Tuning a nanobody against hydroxymyristoyl-ACP dehydratase

The target is hydroxymyristoyl-ACP dehydratase from Gammaproteobacteria.

Target sequence: MPATHSPPRARHCAGAQVPAGHPCLAGHFPGNPVVPAVVLLERVLDALHAWRGPQWRLHRIVAAKFVSALRPDERFDIELTMDGTRLDFRCQSDGRLLAHGSWEVAQ

Starting nanobody, numbered sequentially along the chain: QVQLQESGGGLVQAGGSLRLSCAASGITLRFFNAAWYRQTPGKQRERIAIISSRGISLYVDSVKGRFTISRDDAKNTMYLQMNSLIPEDTAVYYCNLDVENEEADKDFWGRGTQVTVSS

Predicted structure:
Amino acid sequence: MPATHSPPRARHCAGAQVPAGHPCLAGHFPGNPVVPAVVLLERVLDALHAWRGPQWRLHRIVAAKFVSALRPDERFDIELTMDGTRLDFRCQSDGRLLAHGSWEVAQ
Amino acid sequence: QVQLQESGGGLVQAGGSLRLSCAASGITLRFFNAAWYRQTPGKQRERIAIISSRGISLYVDSVKGRFTISRDDAKNTMYLQMNSLIPEDTAVYYCNLDVENEEADKDFWGRGTQVTVSS
Repeated sequence: MPATHSPPRARHCAGAQVPAGHPCLAGHFPGNPVVPAVVLLERVLDALHAWRGPQWRLHRIVAAKFVSALRPDERFDIELTMDGTRLDFRCQSDGRLLAHGSWEVAQ
Repeated sequence: QVQLQESGGGLVQAGGSLRLSCAASGITLRFFNAAWYRQTPGKQRERIAIISSRGISLYVDSVKGRFTISRDDAKNTMYLQMNSLIPEDTAVYYCNLDVENEEADKDFWGRGTQVTVSS
């Protein structure tokens, strides 16, 4: 029975944004303001906590690639896939890939 | 008045290690992203490591795997552990908050701490 059907990995999707008033942006940003990459990753952590609970911690960033910038107030989607202690993430805004990567997480 | 004070620099042989400290006063570091920068003469300051308020860190490629940024919010201090140092790491190292408002507190830089790596 199990050999003919592998269960899908656990998967979760959440919407997110970083508002223009966020402290990391500190008001005015000349030119073309962008959200710092570590703040985008905090939204990934928030999505994990909402999905699995706040006891889950980021142990190690295995990989993280930042493909395009996130703007203040721009809504985006976070897709999480979890297999044991491995968390994969993908962040997109209207089909535009922002970031993807893998974390090692722990309770 | 916000003050960030760097310490821990010095002269070290290639392959050696140093740990830099950044003590904050007049601000509660816990609420901010914080970063280490370095500057060589004649060049612009480069942000080499950043740590978010919740402990997520990122590095430029030239230091990834060798340097580790960390924070101790109870001591209002952040650190940069520098291992496997090479002569190219010679620079003045500064800490600061990683804010995107370039018009506020932009001239708020301390003296930095000199790191010199001899071959």

Every binding outcome here is computed from a predicted structure, and nothing is measured.

What does S53P, in the binder's CDR2 loop, do to the starting design?

Result: The model finds this variant about as likely to bind. It cannot place either version on the target with confidence, and the starting sequence remains the working design.

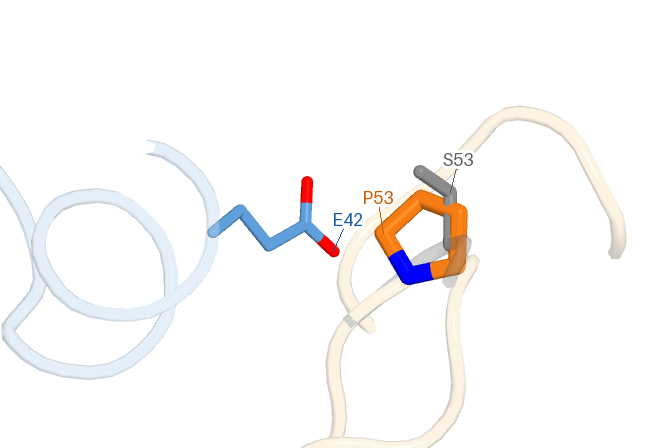
S53P near target E42, with the old side chain in gray, the new one in orange and the target in blue. Dashes in these pictures mark polar contacts in a single prediction; only those that persist from model to model count as bonds in the text.

What about E100L/N101T, in CDR3?

Result: Binding becomes less likely, by the model. The pair removes a negative charge and adds hydrophobic surface, but there is no reliable pose to explain the decline. Neither mutation is kept.

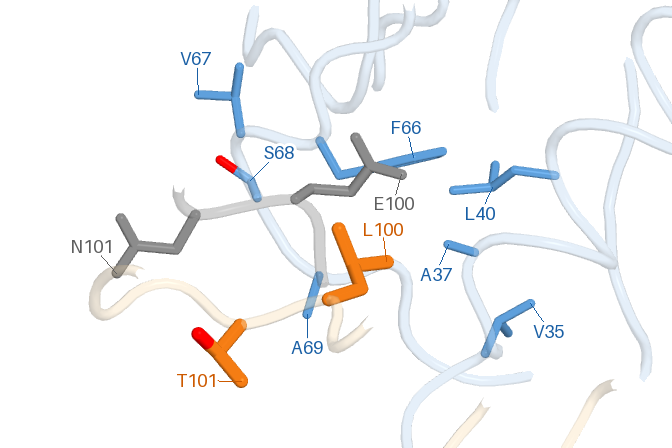
E100L/N101T with target V35, A37, L40 and F66 to A69, the old binder laid onto the new pose.

How does F31I/S53P/S57A/E100R, spanning all three CDRs, fare?

Result: This variant is predicted to be more likely to bind and becomes the working design. A confident pose emerges, with binder P53 against target C24 and binder R100 against target P23. The binder's I31 and A57 graze target C24 and I61, respectively. S53P made no difference alone, so the gain presumably needs at least one of the other mutations.

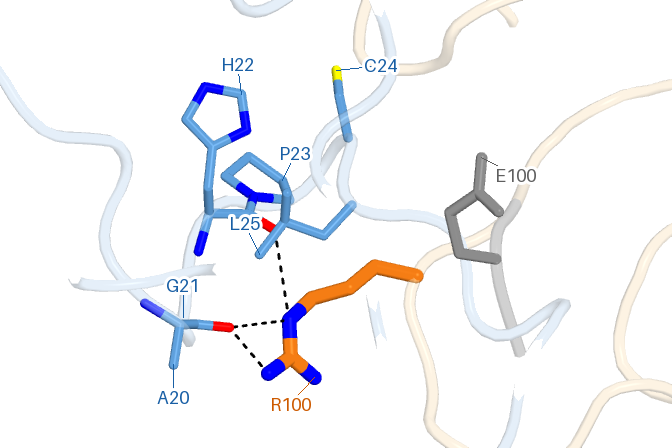
E100R beside target A20 to L25, with the old binder laid onto the new pose.

What happens with S52N/L58F, in CDR2?

Result: The model rates it far less likely to bind, and it is dropped. In the working design, binder S52 sits against target V38 and hydrogen bonds to target E42, while binder L58 rests on target A37, V38 and F66. With both side chains enlarged, the pose becomes uncertain. Crowding at either site could be responsible.

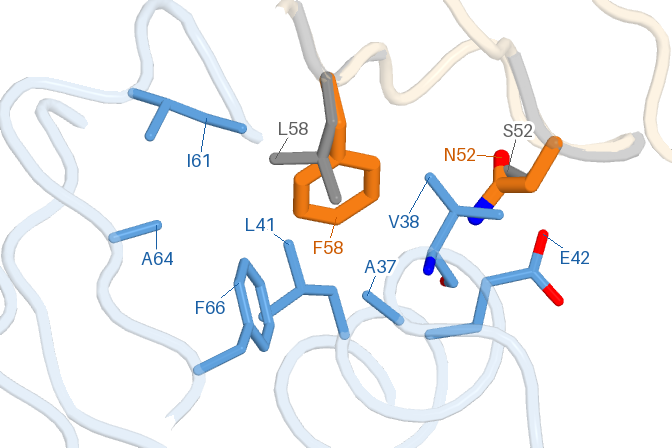
S52N/L58F laid onto the earlier pose, among target residues including V38, E42 and F66.

And A57F, in the same loop?

Result: Predicted binding is far less likely, so alanine stays. Binder A57 only brushes target I61, yet phenylalanine here leaves the model unsure where the nanobody sits. The large ring may not suit the loop's bound arrangement.

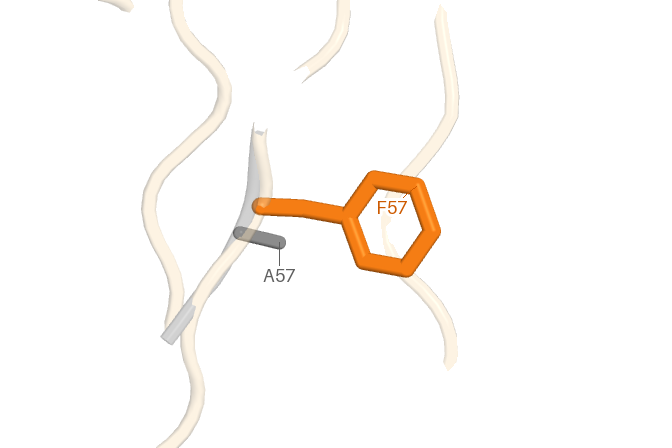
A57F, with no target residue close enough to be drawn.

Does D105T, in CDR3, change anything?

Result: The variant is more likely to bind, by the model, and is carried forward. Neither aspartate nor threonine makes steady contact with the target here. A negative charge is gone, but the contacts do not explain the gain.

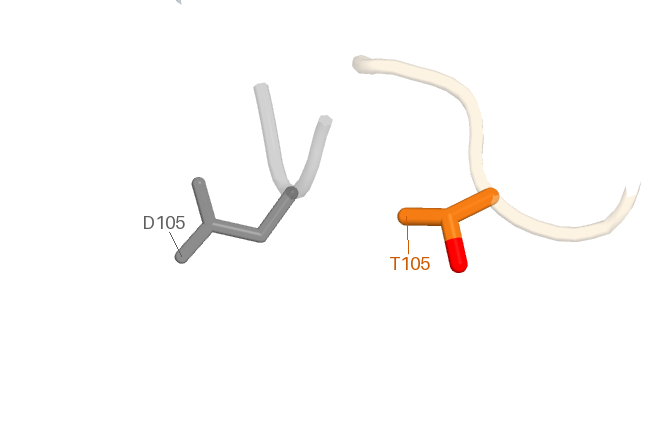
D105T, with the old binder laid onto the new pose and no target residue near enough to draw.

What comes of S52N/N101D, across CDR2 and CDR3?

Result: The modelled chance of binding falls sharply, and the pair is discarded. Beforehand, binder S52 hydrogen bonds to target E42 and binder N101 leans on target V34. Afterwards, no dependable pose remains. A longer side chain at 52, a charge beside the target's valine, or both could be at fault.

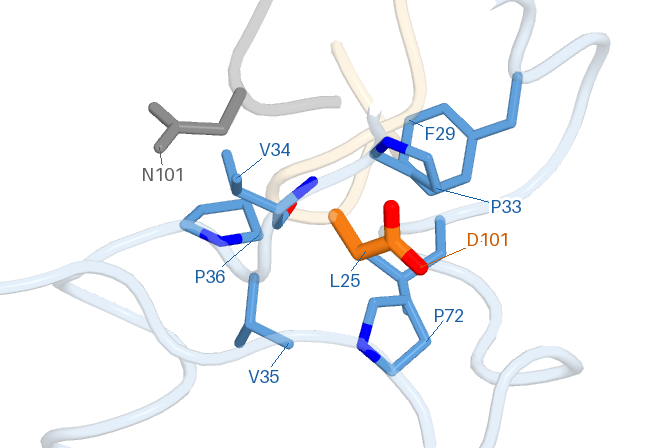
N101D laid onto the earlier pose, near target residues including F29 and P33 to P36.

How does the binder respond to N33L, in CDR1?

Result: It becomes more likely to bind in the prediction, and L33 joins the working design. Binder N33 touches only target C24, whereas leucine also reaches target P36 and V39. These side chains are largely nonpolar, so a hydrocarbon probably suits them better than a polar amide.

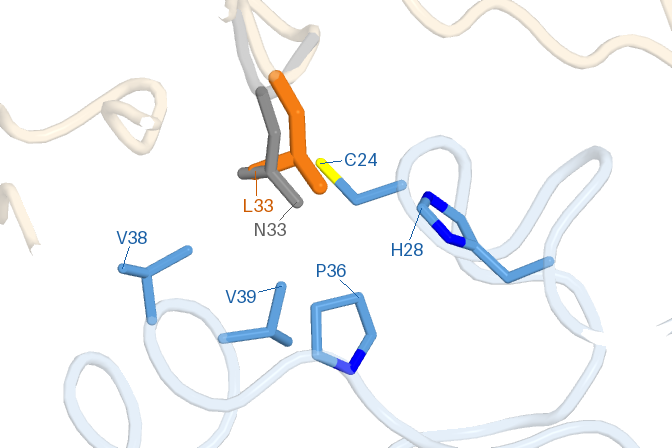
N33L with target C24, H28, P36, V38 and V39.

What is the effect of D98T, in CDR3?

Result: The predicted likelihood of binding is about the same, and D98 stays. Binder D98 hydrogen bonds to target H28, while threonine only skims target A26 and H28. Binder R100 also loses its contact with target P23. Neither interaction appears essential.

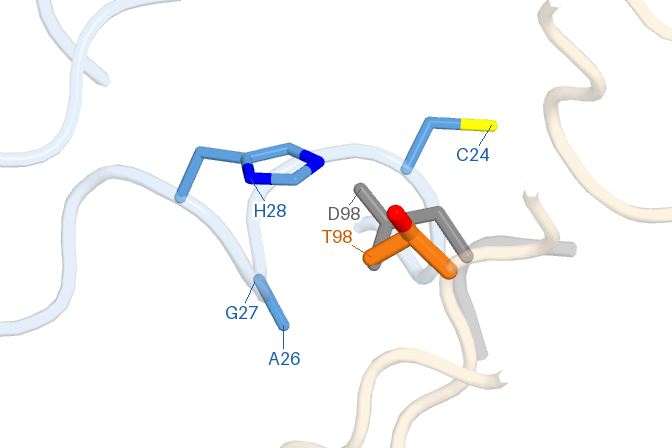
D98T beside target C24, A26, G27 and H28.

What if CDR1 takes L33I?

Result: The model sees binding as neither more nor less likely, so leucine remains. Both isomers lie against target C24, P36 and V39, suggesting that hydrophobic character matters more here than where the side chain branches.

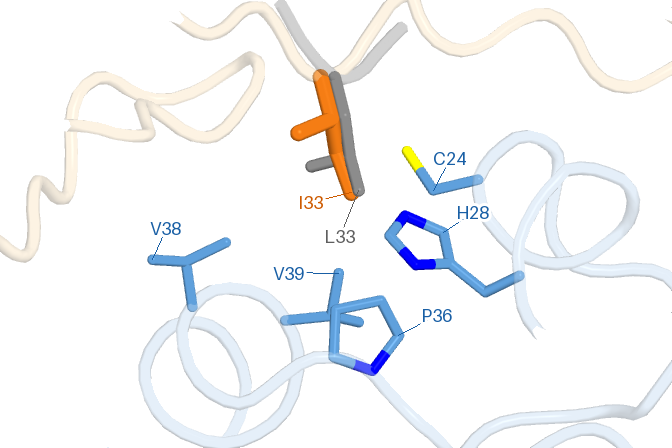
L33I with target C24, H28, P36, V38 and V39.

Where does D98S/A104G, in CDR3, lead?

Result: By the model, this pair is more likely to bind, and both mutations are adopted. Binder position 98 trades its hydrogen bond to target H28 for a light touch on target P23, and binder G104 just reaches target F29. Binder R100 gains a backbone-to-backbone hydrogen bond with target P23, and binder T105 bonds to the backbone of target L25. Glycine's flexibility may let the loop settle differently, though neither mutation is tested alone.

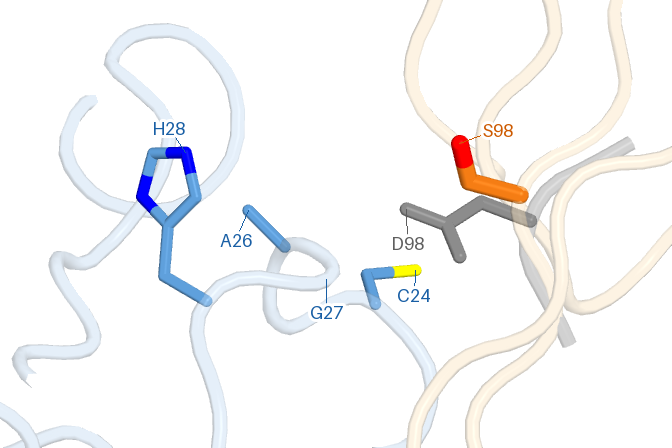
D98S beside target C24, A26, G27 and H28.

What about L29S/S98D, which alters CDR1 and returns aspartate to CDR3?

Result: Binding is predicted to be more likely, making this the working design. Binder position 29 has no steady target contact before or after, while binder D98 lightly touches target P23 to A26 and H28. The hydrogen bonds just gained by binder R100 and T105 disappear, and T105 replaces R100 against target P23. These mixed changes do not show which mutation helps.

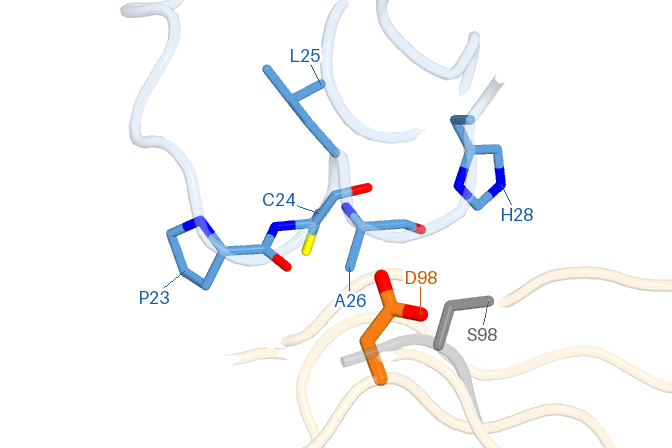
S98D with target P23 to A26 and H28.

How does T105N, in CDR3, compare?

Result: It is far less likely to bind, by the model, so threonine is retained. Binder N105 keeps the contact with target P23 and adds a hydrogen bond to its backbone. Binder F32 gains target H22 and C24, and binder D98 bonds to target H28 again. However, binder L33 and P53 both lose target C24, which may cost more than the additions repay.

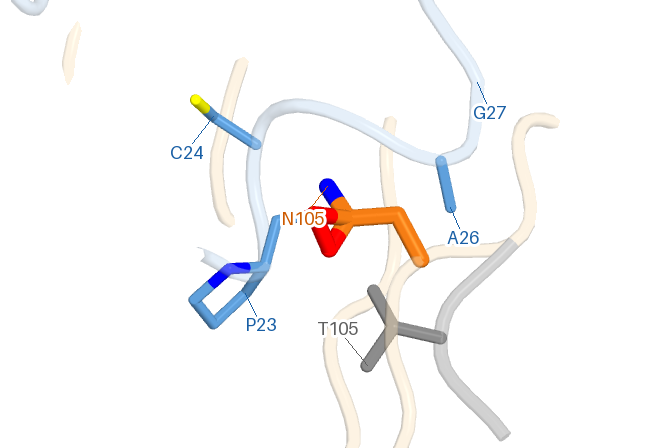
T105N near target P23, C24, A26 and G27.

What does L33I/I56M, across CDR1 and CDR2, do?

Result: The prediction makes binding much less likely, and the pair is set aside. Binder I56 nestles among target V38, L41, E42, L45 and L58. Methionine keeps these and reaches target W103, while binder position 33 loses target H28. Contacts around target P23 reshuffle, and binder R54 ends up near target R43, a potentially repulsive pairing. L33I was neutral earlier, so suspicion leans toward I56M, although the background has since changed.

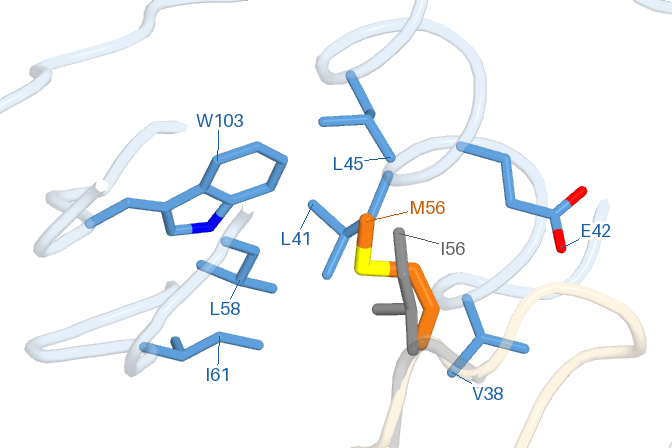
I56M among target V38, L41, E42, L45, L58, I61 and W103.

And I56R, on its own?

Result: This variant is far less likely to bind in the model, and isoleucine stays. The nanobody can no longer be placed with confidence. Despite the nearby target E42, the patch around binder I56 is mostly hydrophobic and probably accommodates a long, charged side chain poorly.

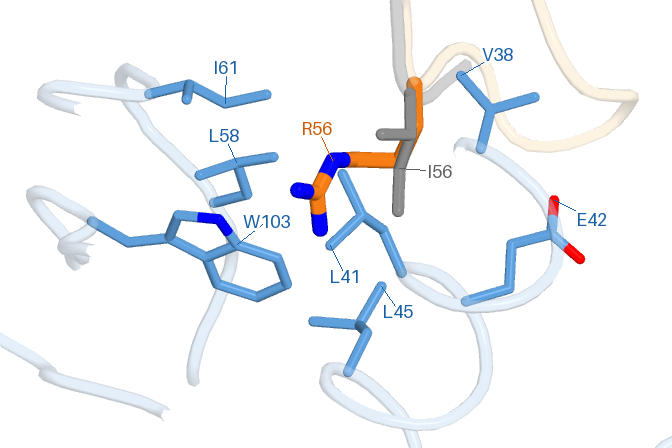
I56R laid onto the earlier pose, with target residues including V38, L41, E42 and L45.

What follows from L33P/L58F, in CDR1 and CDR2?

Result: The computed likelihood of binding drops steeply, so neither mutation is kept. Binder P33 holds target P36 and gains V38 but gives up C24 and H28. Binder F58 holds target F66 and gains A64 but gives up A37, V38 and L41. The pose shifts, pulling binder P53 off target C24 and bringing binder R54 near target R43. Either replacement could be disturbing the fit.

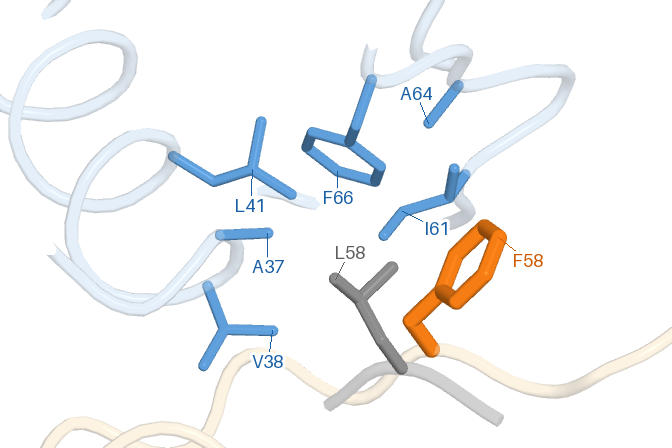
Binder L58F with target A37, V38, L41, I61, A64 and F66.

What does S52N do by itself?

Result: The model judges it far less likely to bind, and serine stays. Binder N52 hydrogen bonds to the backbone of target V38 instead of to target E42. Binder R54 exchanges its backbone hydrogen bond to E42 for a salt bridge, binder D98 bonds to target H28, and binder P53 leaves target C24. Every variant carrying S52N fares far worse, suggesting that the small serine seats CDR2 in a way asparagine cannot.

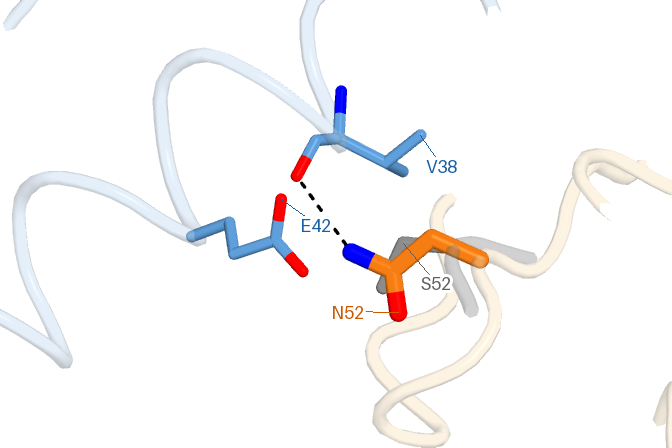
S52N beside target V38 and E42.

The best design overall carries L29S/F31I/N33L/S53P/S57A/E100R/A104G/D105T. By the model, it has a confident interface and is far more likely to bind than the starting nanobody.

Final sequence: QVQLQESGGGLVQAGGSLRLSCAASGITSRIFLAAWYRQTPGKQRERIAIISPRGIALYVDSVKGRFTISRDDAKNTMYLQMNSLIPEDTAVYYCNLDVRNEEGTKDFWGRGTQVTVSS

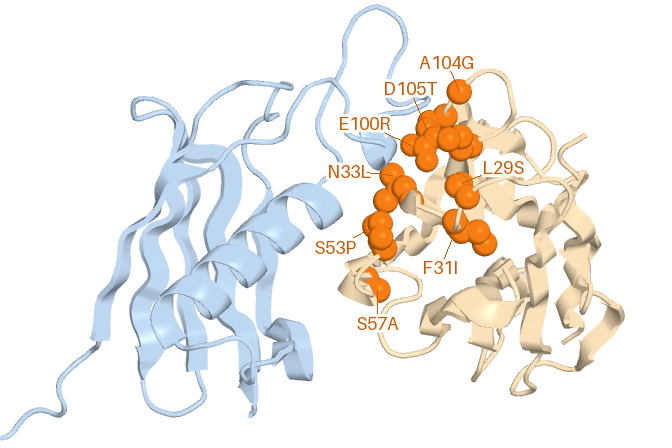
The final complex, with the target in pale blue, the binder in pale orange and side chains that differ from the start as orange spheres.

For this target, the predictions favor a binder whose CDR2 fits closely against the helix beginning at target A37. Binder I50, I56 and L58 supply branched hydrophobic side chains around target V38, with I56 extending to target L45 and binder L58 to target F66. The small hydroxyl side chain of binder S52 and the backbone of binder R54 hydrogen bond to target E42, while R54's positive charge pairs with target D46. Binder I50 and R54 are never varied, so their roles rest on contacts alone.

Around target P23, C24 and P36, the predictions favor snug, largely nonpolar contact. That means leucine or isoleucine at binder position 33, binder P53 against target C24, and binder F32 and T105 against target P23.

In the binder, they disfavor asparagine at 52 or 105, arginine at 56 and phenylalanine at 57. Proline at 33, methionine at 56 and phenylalanine at 58 are also suspect, though seen only in combinations. An added hydrogen bond or salt bridge appears to be a poor trade when the packing against target C24 is lost with it.